Mutating a minibinder against a Paenibacillus GIY-YIG domain-containing protein

The target is a GIY-YIG domain-containing protein from Paenibacillus, or possibly one domain of it: MKNTEQRKALVEQYQDRKREMGVYRIVHVTTNRSFIGSSINLDAAWNLQRFGLNMGNHPCVRLQAAWKLDGEAAFRYETVELLKTGDDVKYDYKDHQLLPEHERRSITKQYKKDLAKLEETCIELERQAGAELFND

The starting minibinder has 64 residues: MSLSEKETKEIKKKLRKIVWEALEDFFNDIEGLEFPKKHLSPEEKEAILEILKFFAKLMKYLSQ

The binder's first helix lies against a largely nonpolar patch around target Leu48, Phe51, Gly52 and Pro59, and its second helix meets target Phe51, Met55 and Asn57. The loop between them reaches a more polar region near target Tyr14 and Arg19. All structures and binding outcomes here are computed predictions, and none comes from an experiment. Each mutant is made from the template, meaning the best design so far, and compared with it.

1. Binder Met59, in the second helix, rests against target Met55 and Asn57. What does M59L do? The mutation is predicted to be tolerated, with no real change, and the template stays. Leucine keeps the Asn57 contact but loses Met55, and binder Asn28 loses a backbone hydrogen bond to target Asn41. Either nonpolar side chain seems adequate here.

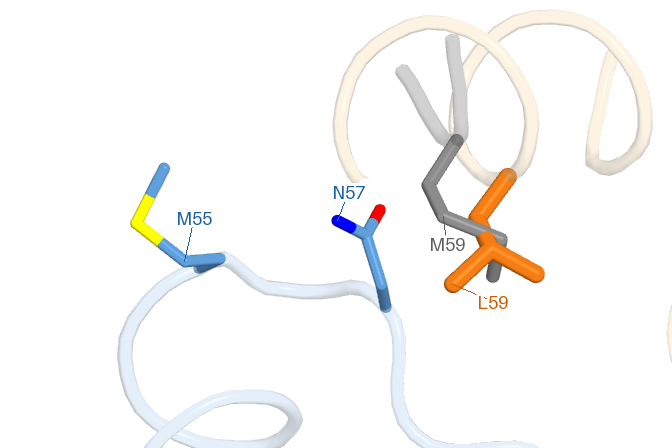
M59L is shown with the old side chain in gray, the new one in orange, and target Met55 and Asn57 in blue. Each close-up shows one of several predicted models, with close polar atoms joined by dashes; the text goes by what most predictions agree on, which may be fewer bonds.

2. Binder Lys38, in the loop, has no lasting contact with the target. How does the charge reversal K38E fare? It is predicted to boost binding, and this mutant becomes the template. Glu38 has no stable partner either, but binder Pro36 now meets target Tyr14. The benefit may be indirect, through loop shape or overall charge.

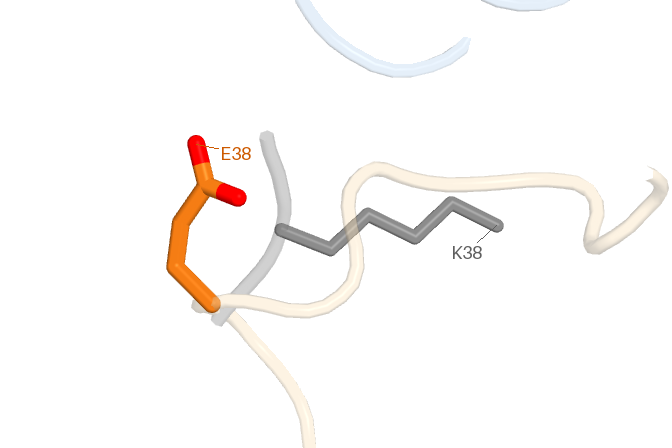
K38E is shown with the old binder laid onto the new pose and no target residue close enough to draw.

3. In this template, binder Asn28 of the first helix leans on target Ile40. What follows from N28G? The mutation is predicted to diminish binding and is dropped. Gly28 only grazes target Asn41. Removing the side chain probably costs some packing, and glycine's flexibility may also loosen the helix.

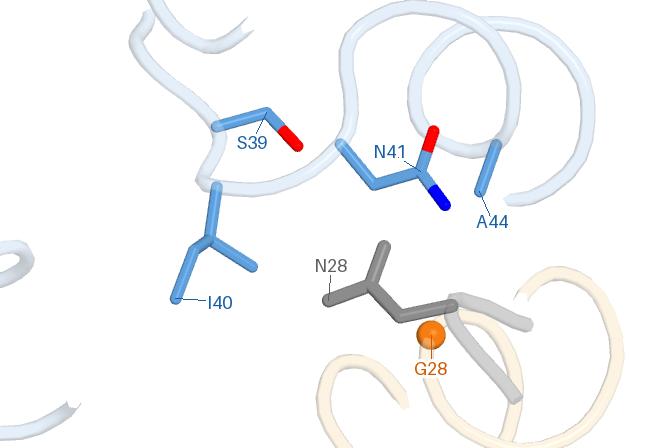
N28G is shown with target Ser39, Ile40, Asn41 and Ala44.

4. In the binder's first helix, Trp20 covers target Leu48, Gly52, His58 and Pro59, while Leu23 meets target Leu48 and Phe51. What happens with W20L and L23F together? The pair is predicted to be severely damaging and is discarded. The mutant cannot be placed reliably on the target. Leucine may underfill one space while phenylalanine crowds the other, but their effects cannot be separated.

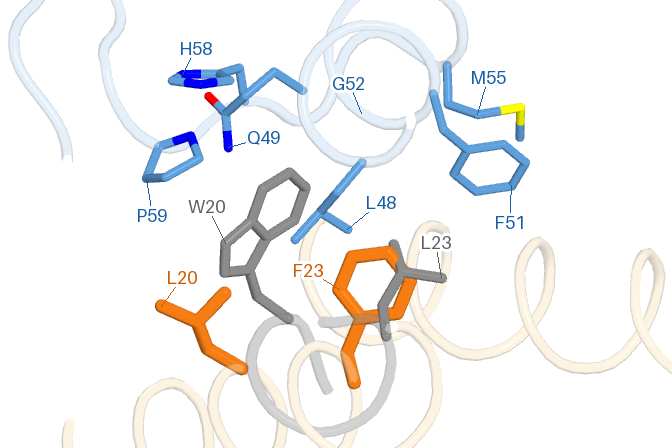
W20L and L23F are shown with target Leu48, Gln49, Phe51, Gly52, Met55, His58 and Pro59.

5. What about W20G, which removes the binder's indole ring from target Leu48, Gly52, His58 and Pro59? It is predicted to diminish binding, so Trp20 stays. Gly20 holds no persistent contact. A broad ring probably suits this spot because target Gly52, lacking a side chain, leaves room for it to lie close and bury the surrounding surface.

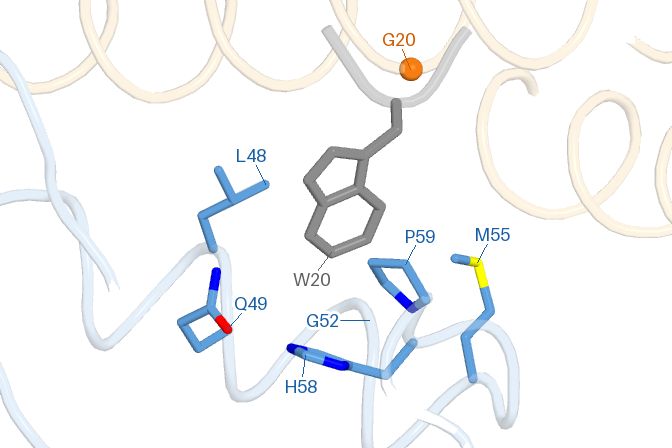
W20G is shown with target Leu48, Gln49, Gly52, Met55, His58 and Pro59.

6. Binder Phe27, further along the first helix, sits against target Asn47, Leu48 and Phe51. How does F27T compare? It is predicted to diminish binding sharply and is rejected. Thr27 merely brushes target Ala44 and Leu48. A short, polar side chain with a weak preference for helices probably cannot replace the ring's cover of this hydrophobic patch.

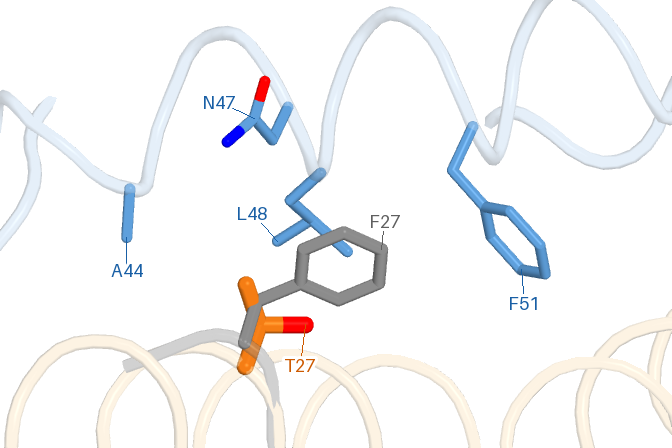
F27T is shown with target Ala44, Asn47, Leu48 and Phe51.

7. Neither Arg16 in the binder's first helix nor Leu40 in its loop touches the target consistently. What do R16F and L40Y do together? They are predicted to be advantageous, and both enter the template. Phe16 settles against target Asn57 and Pro59, binder Met59 leaves that asparagine, and Tyr40 finds no regular partner. Extending the nonpolar face is a plausible reason, though neither mutation is tested alone.

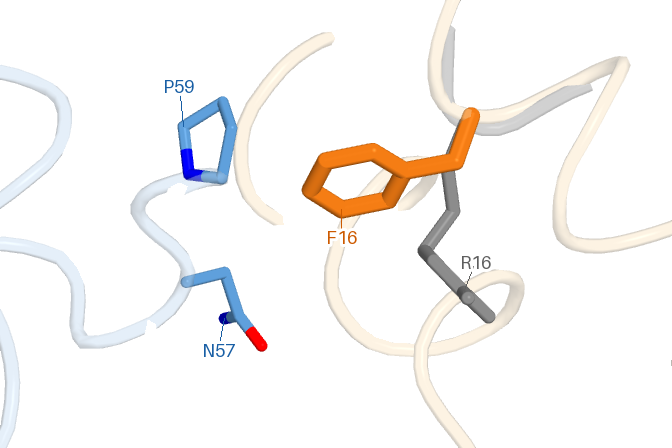
R16F is shown with target Asn57 and Pro59.

8. Binder Leu33 is a loop residue without a stable target contact. What is the effect of L33N? The mutation is predicted to boost binding and is carried forward. Asn33 forms a hydrogen bond to target Arg19, and binder Glu31 gains a backbone hydrogen bond to target Asn41. An amide can accept a bond from arginine, as leucine cannot, which probably helps seat the loop.

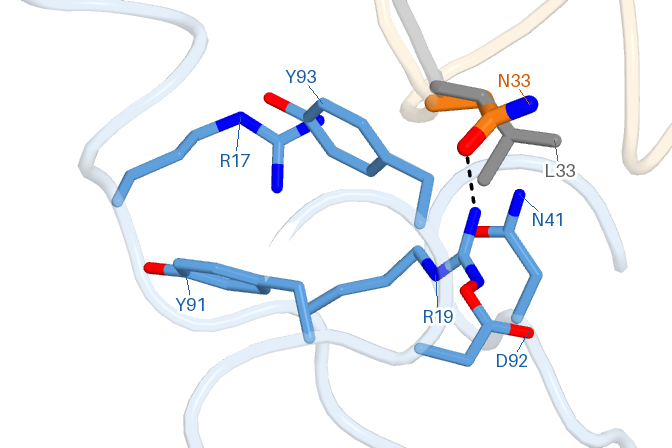
L33N is shown with target Arg17, Arg19, Asn41, Tyr91, Asp92 and Tyr93.

9. Pro36 in the binder's loop lies against target Tyr14. How does P36Q turn out? It is predicted to be damaging, and proline stays. Gln36 makes no lasting contact. Binder Glu31 loses its hydrogen bonds to target Asn41 and Asn47 and its contact with Ala44, although binder Asn28 regains target Ile40. Proline's rigid ring may both fit the tyrosine and organize the loop.

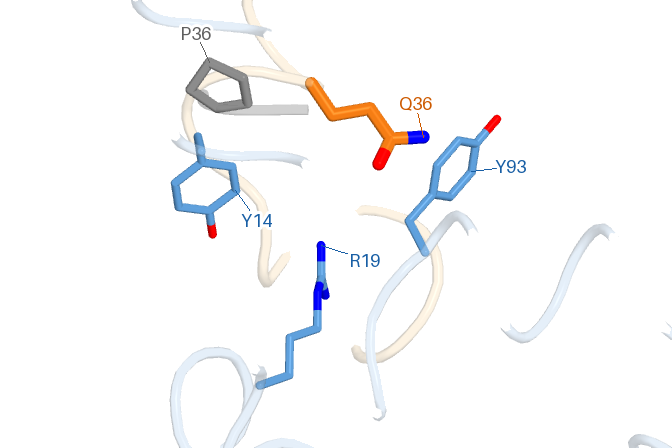
P36Q is shown with target Tyr14, Arg19 and Tyr93.

10. Binder Asp29, in the first helix, has no regular target partner. What comes of D29E? The mutation is predicted to be neutral, and the template is unchanged. Glu29 likewise engages nothing consistently, so a longer side chain of the same charge probably matters little here.

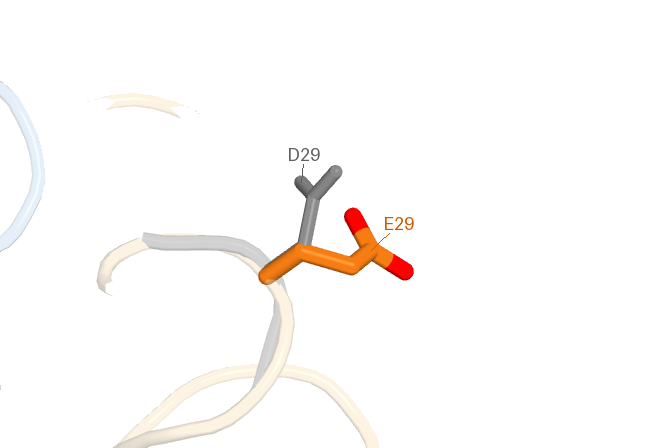
D29E is shown with no target residue close enough to draw.

11. In the binder's loop, Glu34 contacts target Gln15 and Tyr93, with a backbone hydrogen bond to Gln15, while His39 grazes target Val11. What do E34D and H39G do? Together they are predicted to diminish binding, and neither is kept. Both positions lose their contacts, and binder Gly32 loses a backbone hydrogen bond to target Tyr14. Either mutation could be unsettling the loop.

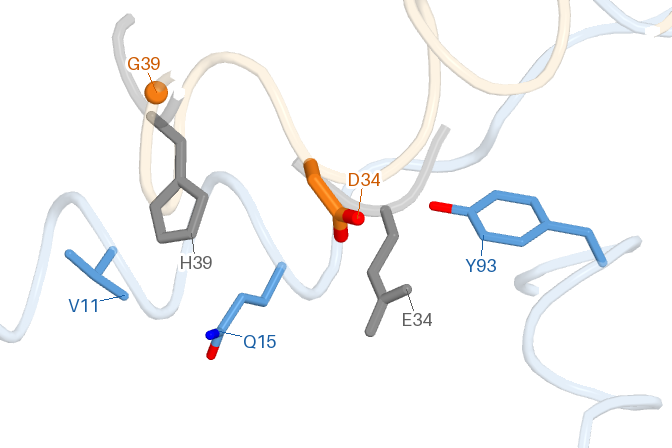
E34D and H39G are shown with target Val11, Gln15 and Tyr93.

12. Binder Lys13, in the first helix, has no persistent contact, and binder His39 lightly meets target Val11. How does K13R fare with H39G? This combination is predicted to be damaging and is set aside. Neither new residue holds on to the target. Binder Asn28 picks up target Ile40, but binder Glu34 loses its backbone bond to target Gln15, and binder Ala56 leaves target Met55. This mutant cannot show which mutation is responsible.

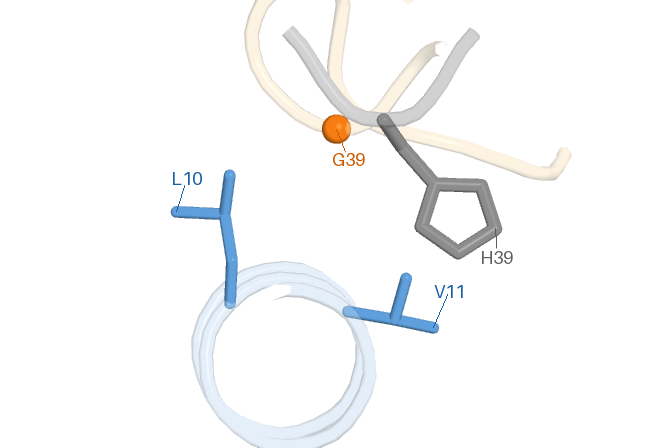
H39G is shown with target Leu10 and Val11.

13. What does H39G do alone, replacing the binder histidine that brushes target Val11? It is predicted to diminish binding, so His39 remains. Gly39 makes a backbone hydrogen bond to target Arg7, binder Pro36 reaches target Val11, and binder Glu31 switches its backbone bond from target Asn41 to Tyr14. These contacts do not readily explain the result, though glycine may leave the loop too flexible. H39G could account for the two preceding outcomes.

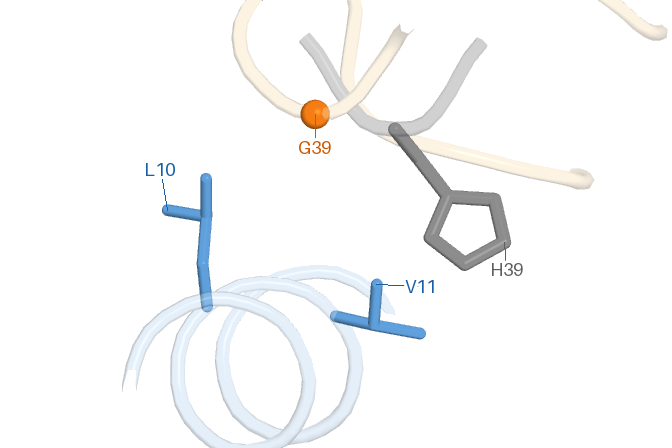
H39G is shown beside target Leu10 and Val11.

14. Glu31 in the binder's loop touches target Ala44 and Asn47, with a hydrogen bond to Asn47 and a backbone one to target Asn41. Binder Asp29 has no stable partner. What results from D29E with E31Q? The pair is predicted to be damaging and is not adopted. Glu29 stays free, while Gln31 keeps Ala44 and Asn47 but moves its backbone bond to target Tyr14. Since D29E alone is tolerated, E31Q is the likelier cause.

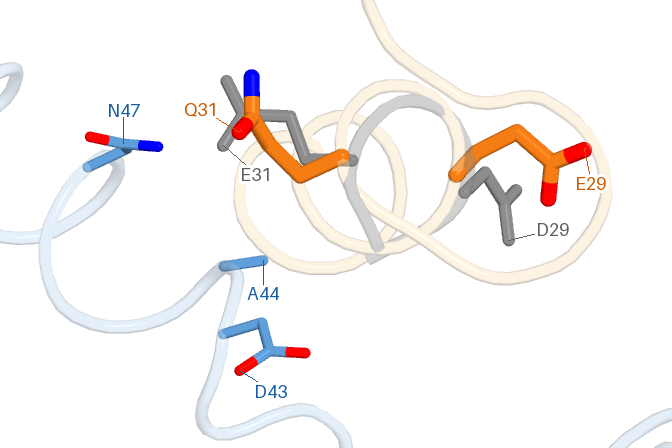
E31Q and D29E are shown with target Asp43, Ala44 and Asn47.

15. How does E31Q behave by itself, where binder Glu31 meets target Asn41, Ala44 and Asn47? The mutation is predicted to diminish binding, and glutamate stays. The backbone bond again moves from target Asn41 to Tyr14. Target Arg19 trades its hydrogen bond with binder Asn33 for a backbone one with Gly32, and binder Asn28 reaches target Ile40. Glutamine has nearly glutamate's shape, so the negative charge probably helps position the loop.

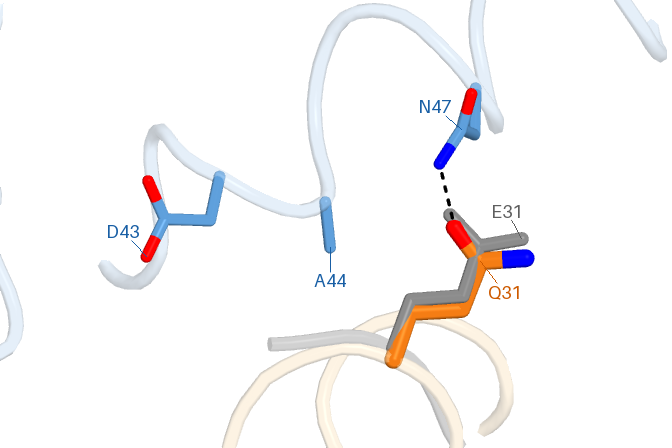
E31Q is shown with target Asp43, Ala44 and Asn47.

16. With binder Asp29 lacking a regular contact and binder His39 skimming target Val11, what do D29E and H39G give together? The pairing is predicted to be damaging, leaving the template as it is. Neither new residue has a lasting contact. Binder Glu31 and Gly32 lose their backbone bonds to target Asn41 and Tyr14 respectively, while binder Asn28 gains target Ile40. The single mutants point to H39G as the cause.

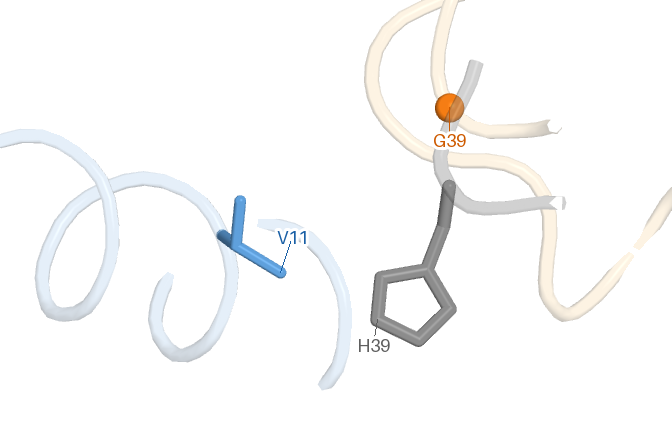
H39G is shown with target Val11.

17. What happens when P36E puts an acid in place of the binder proline resting on target Tyr14? It is predicted to diminish binding and is dropped. Glu36 finds no stable partner. Binder Glu31 loses its backbone bond to target Asn41 and its packing against Asn47, and binder Gly32 loses its bond to target Tyr14, though binder Asn28 gains target Ile40. As with glutamine, the disruption spreads, suggesting that proline shapes the loop.

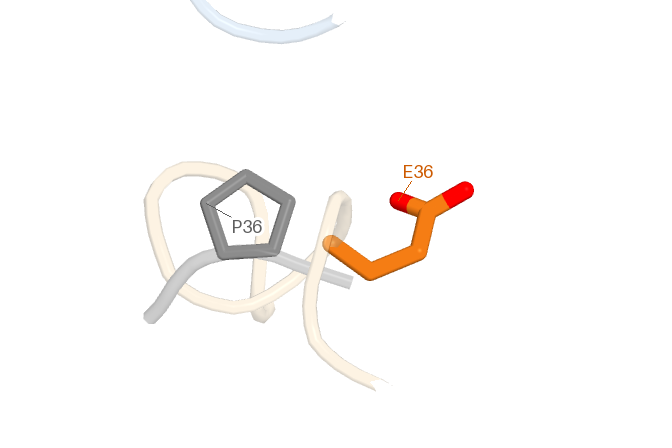
P36E is shown with the old binder laid onto the new pose and no target residue near enough to draw.

18. Binder Leu23 lies between Trp20 and Phe27 on the first helix, against target Leu48 and Phe51. What does L23G do? The mutation is predicted to be severely damaging, and leucine stays. No dependable bound arrangement emerges. Glycine probably opens a hole in the middle of the hydrophobic face and may weaken the helix too.

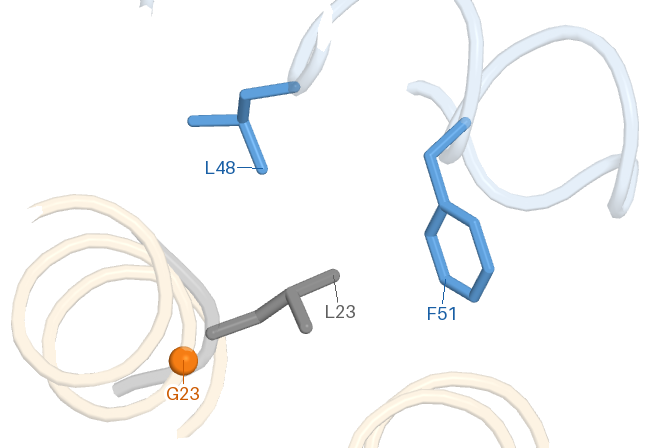
L23G is shown with target Leu48 and Phe51.

19. Glu34 in the binder's loop lies along target Gln15 and Tyr93, with a backbone hydrogen bond to Gln15. How does E34N fare? It is predicted to diminish binding and is not kept. Asn34 bonds to target Lys94 instead. Binder Asn33 now holds target Arg19 through a backbone bond, binder Pro36 reaches target Leu10, and binder Glu31 loses its bond to target Asn41. Glutamate's length may matter, which would also fit the contacts lost in the mutant carrying E34D.

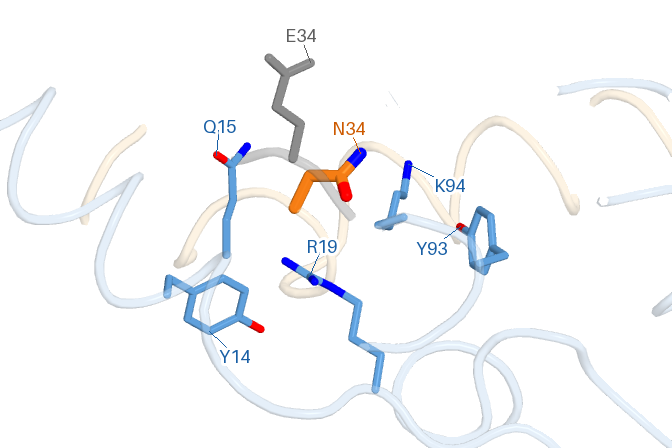
E34N is shown with target Tyr14, Gln15, Arg19, Tyr93 and Lys94.

The best design carries R16F, L33N, K38E and L40Y. It is predicted to bind far better than the starting design, and its interface is modelled with confidence.

Its sequence is: MSLSEKETKEIKKKLFKIVWEALEDFFNDIEGNEFPKEHYSPEEKEAILEILKFFAKLMKYLSQ

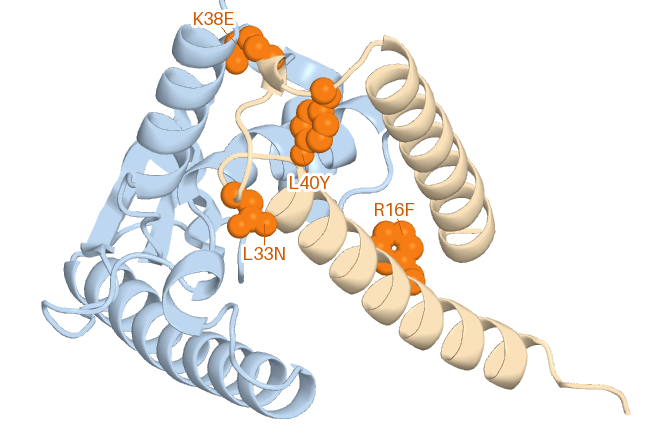
The whole final complex is shown with the target in pale blue, the binder in pale orange, and the side chains that differ from the start as orange spheres.

The predictions favor, above all, a continuous hydrophobic helix face over target Leu48, Phe51, Gly52 and Pro59. On the binder, that means a broad aromatic ring at position 20, leucine at 23 and phenylalanine at 27. Binder Phe16 extends this face toward target Asn57 and Pro59, although its benefit is seen only together with Tyr40. In the second helix, binder Leu52, Ala56 and Met59 cover target Phe51 and Met55, and leucine is tolerated at 59.

Against the polar region around target Tyr14, Gln15, Arg19 and Asn41, the predictions favor a well-shaped, hydrogen-bonding loop. Binder Asn28 leads into it, followed by an acidic Glu31, an amide at 33 for target Arg19, a long Glu34 and a rigid Pro36. Glutamate is preferred to lysine at 38, despite having no steady partner. The changes to avoid are shrinking the central hydrophobic side chains, putting glycine at 20, 23, 28 or 39, swapping the acids at 31 or 34 for the amides tried, and replacing Pro36 with a flexible polar residue.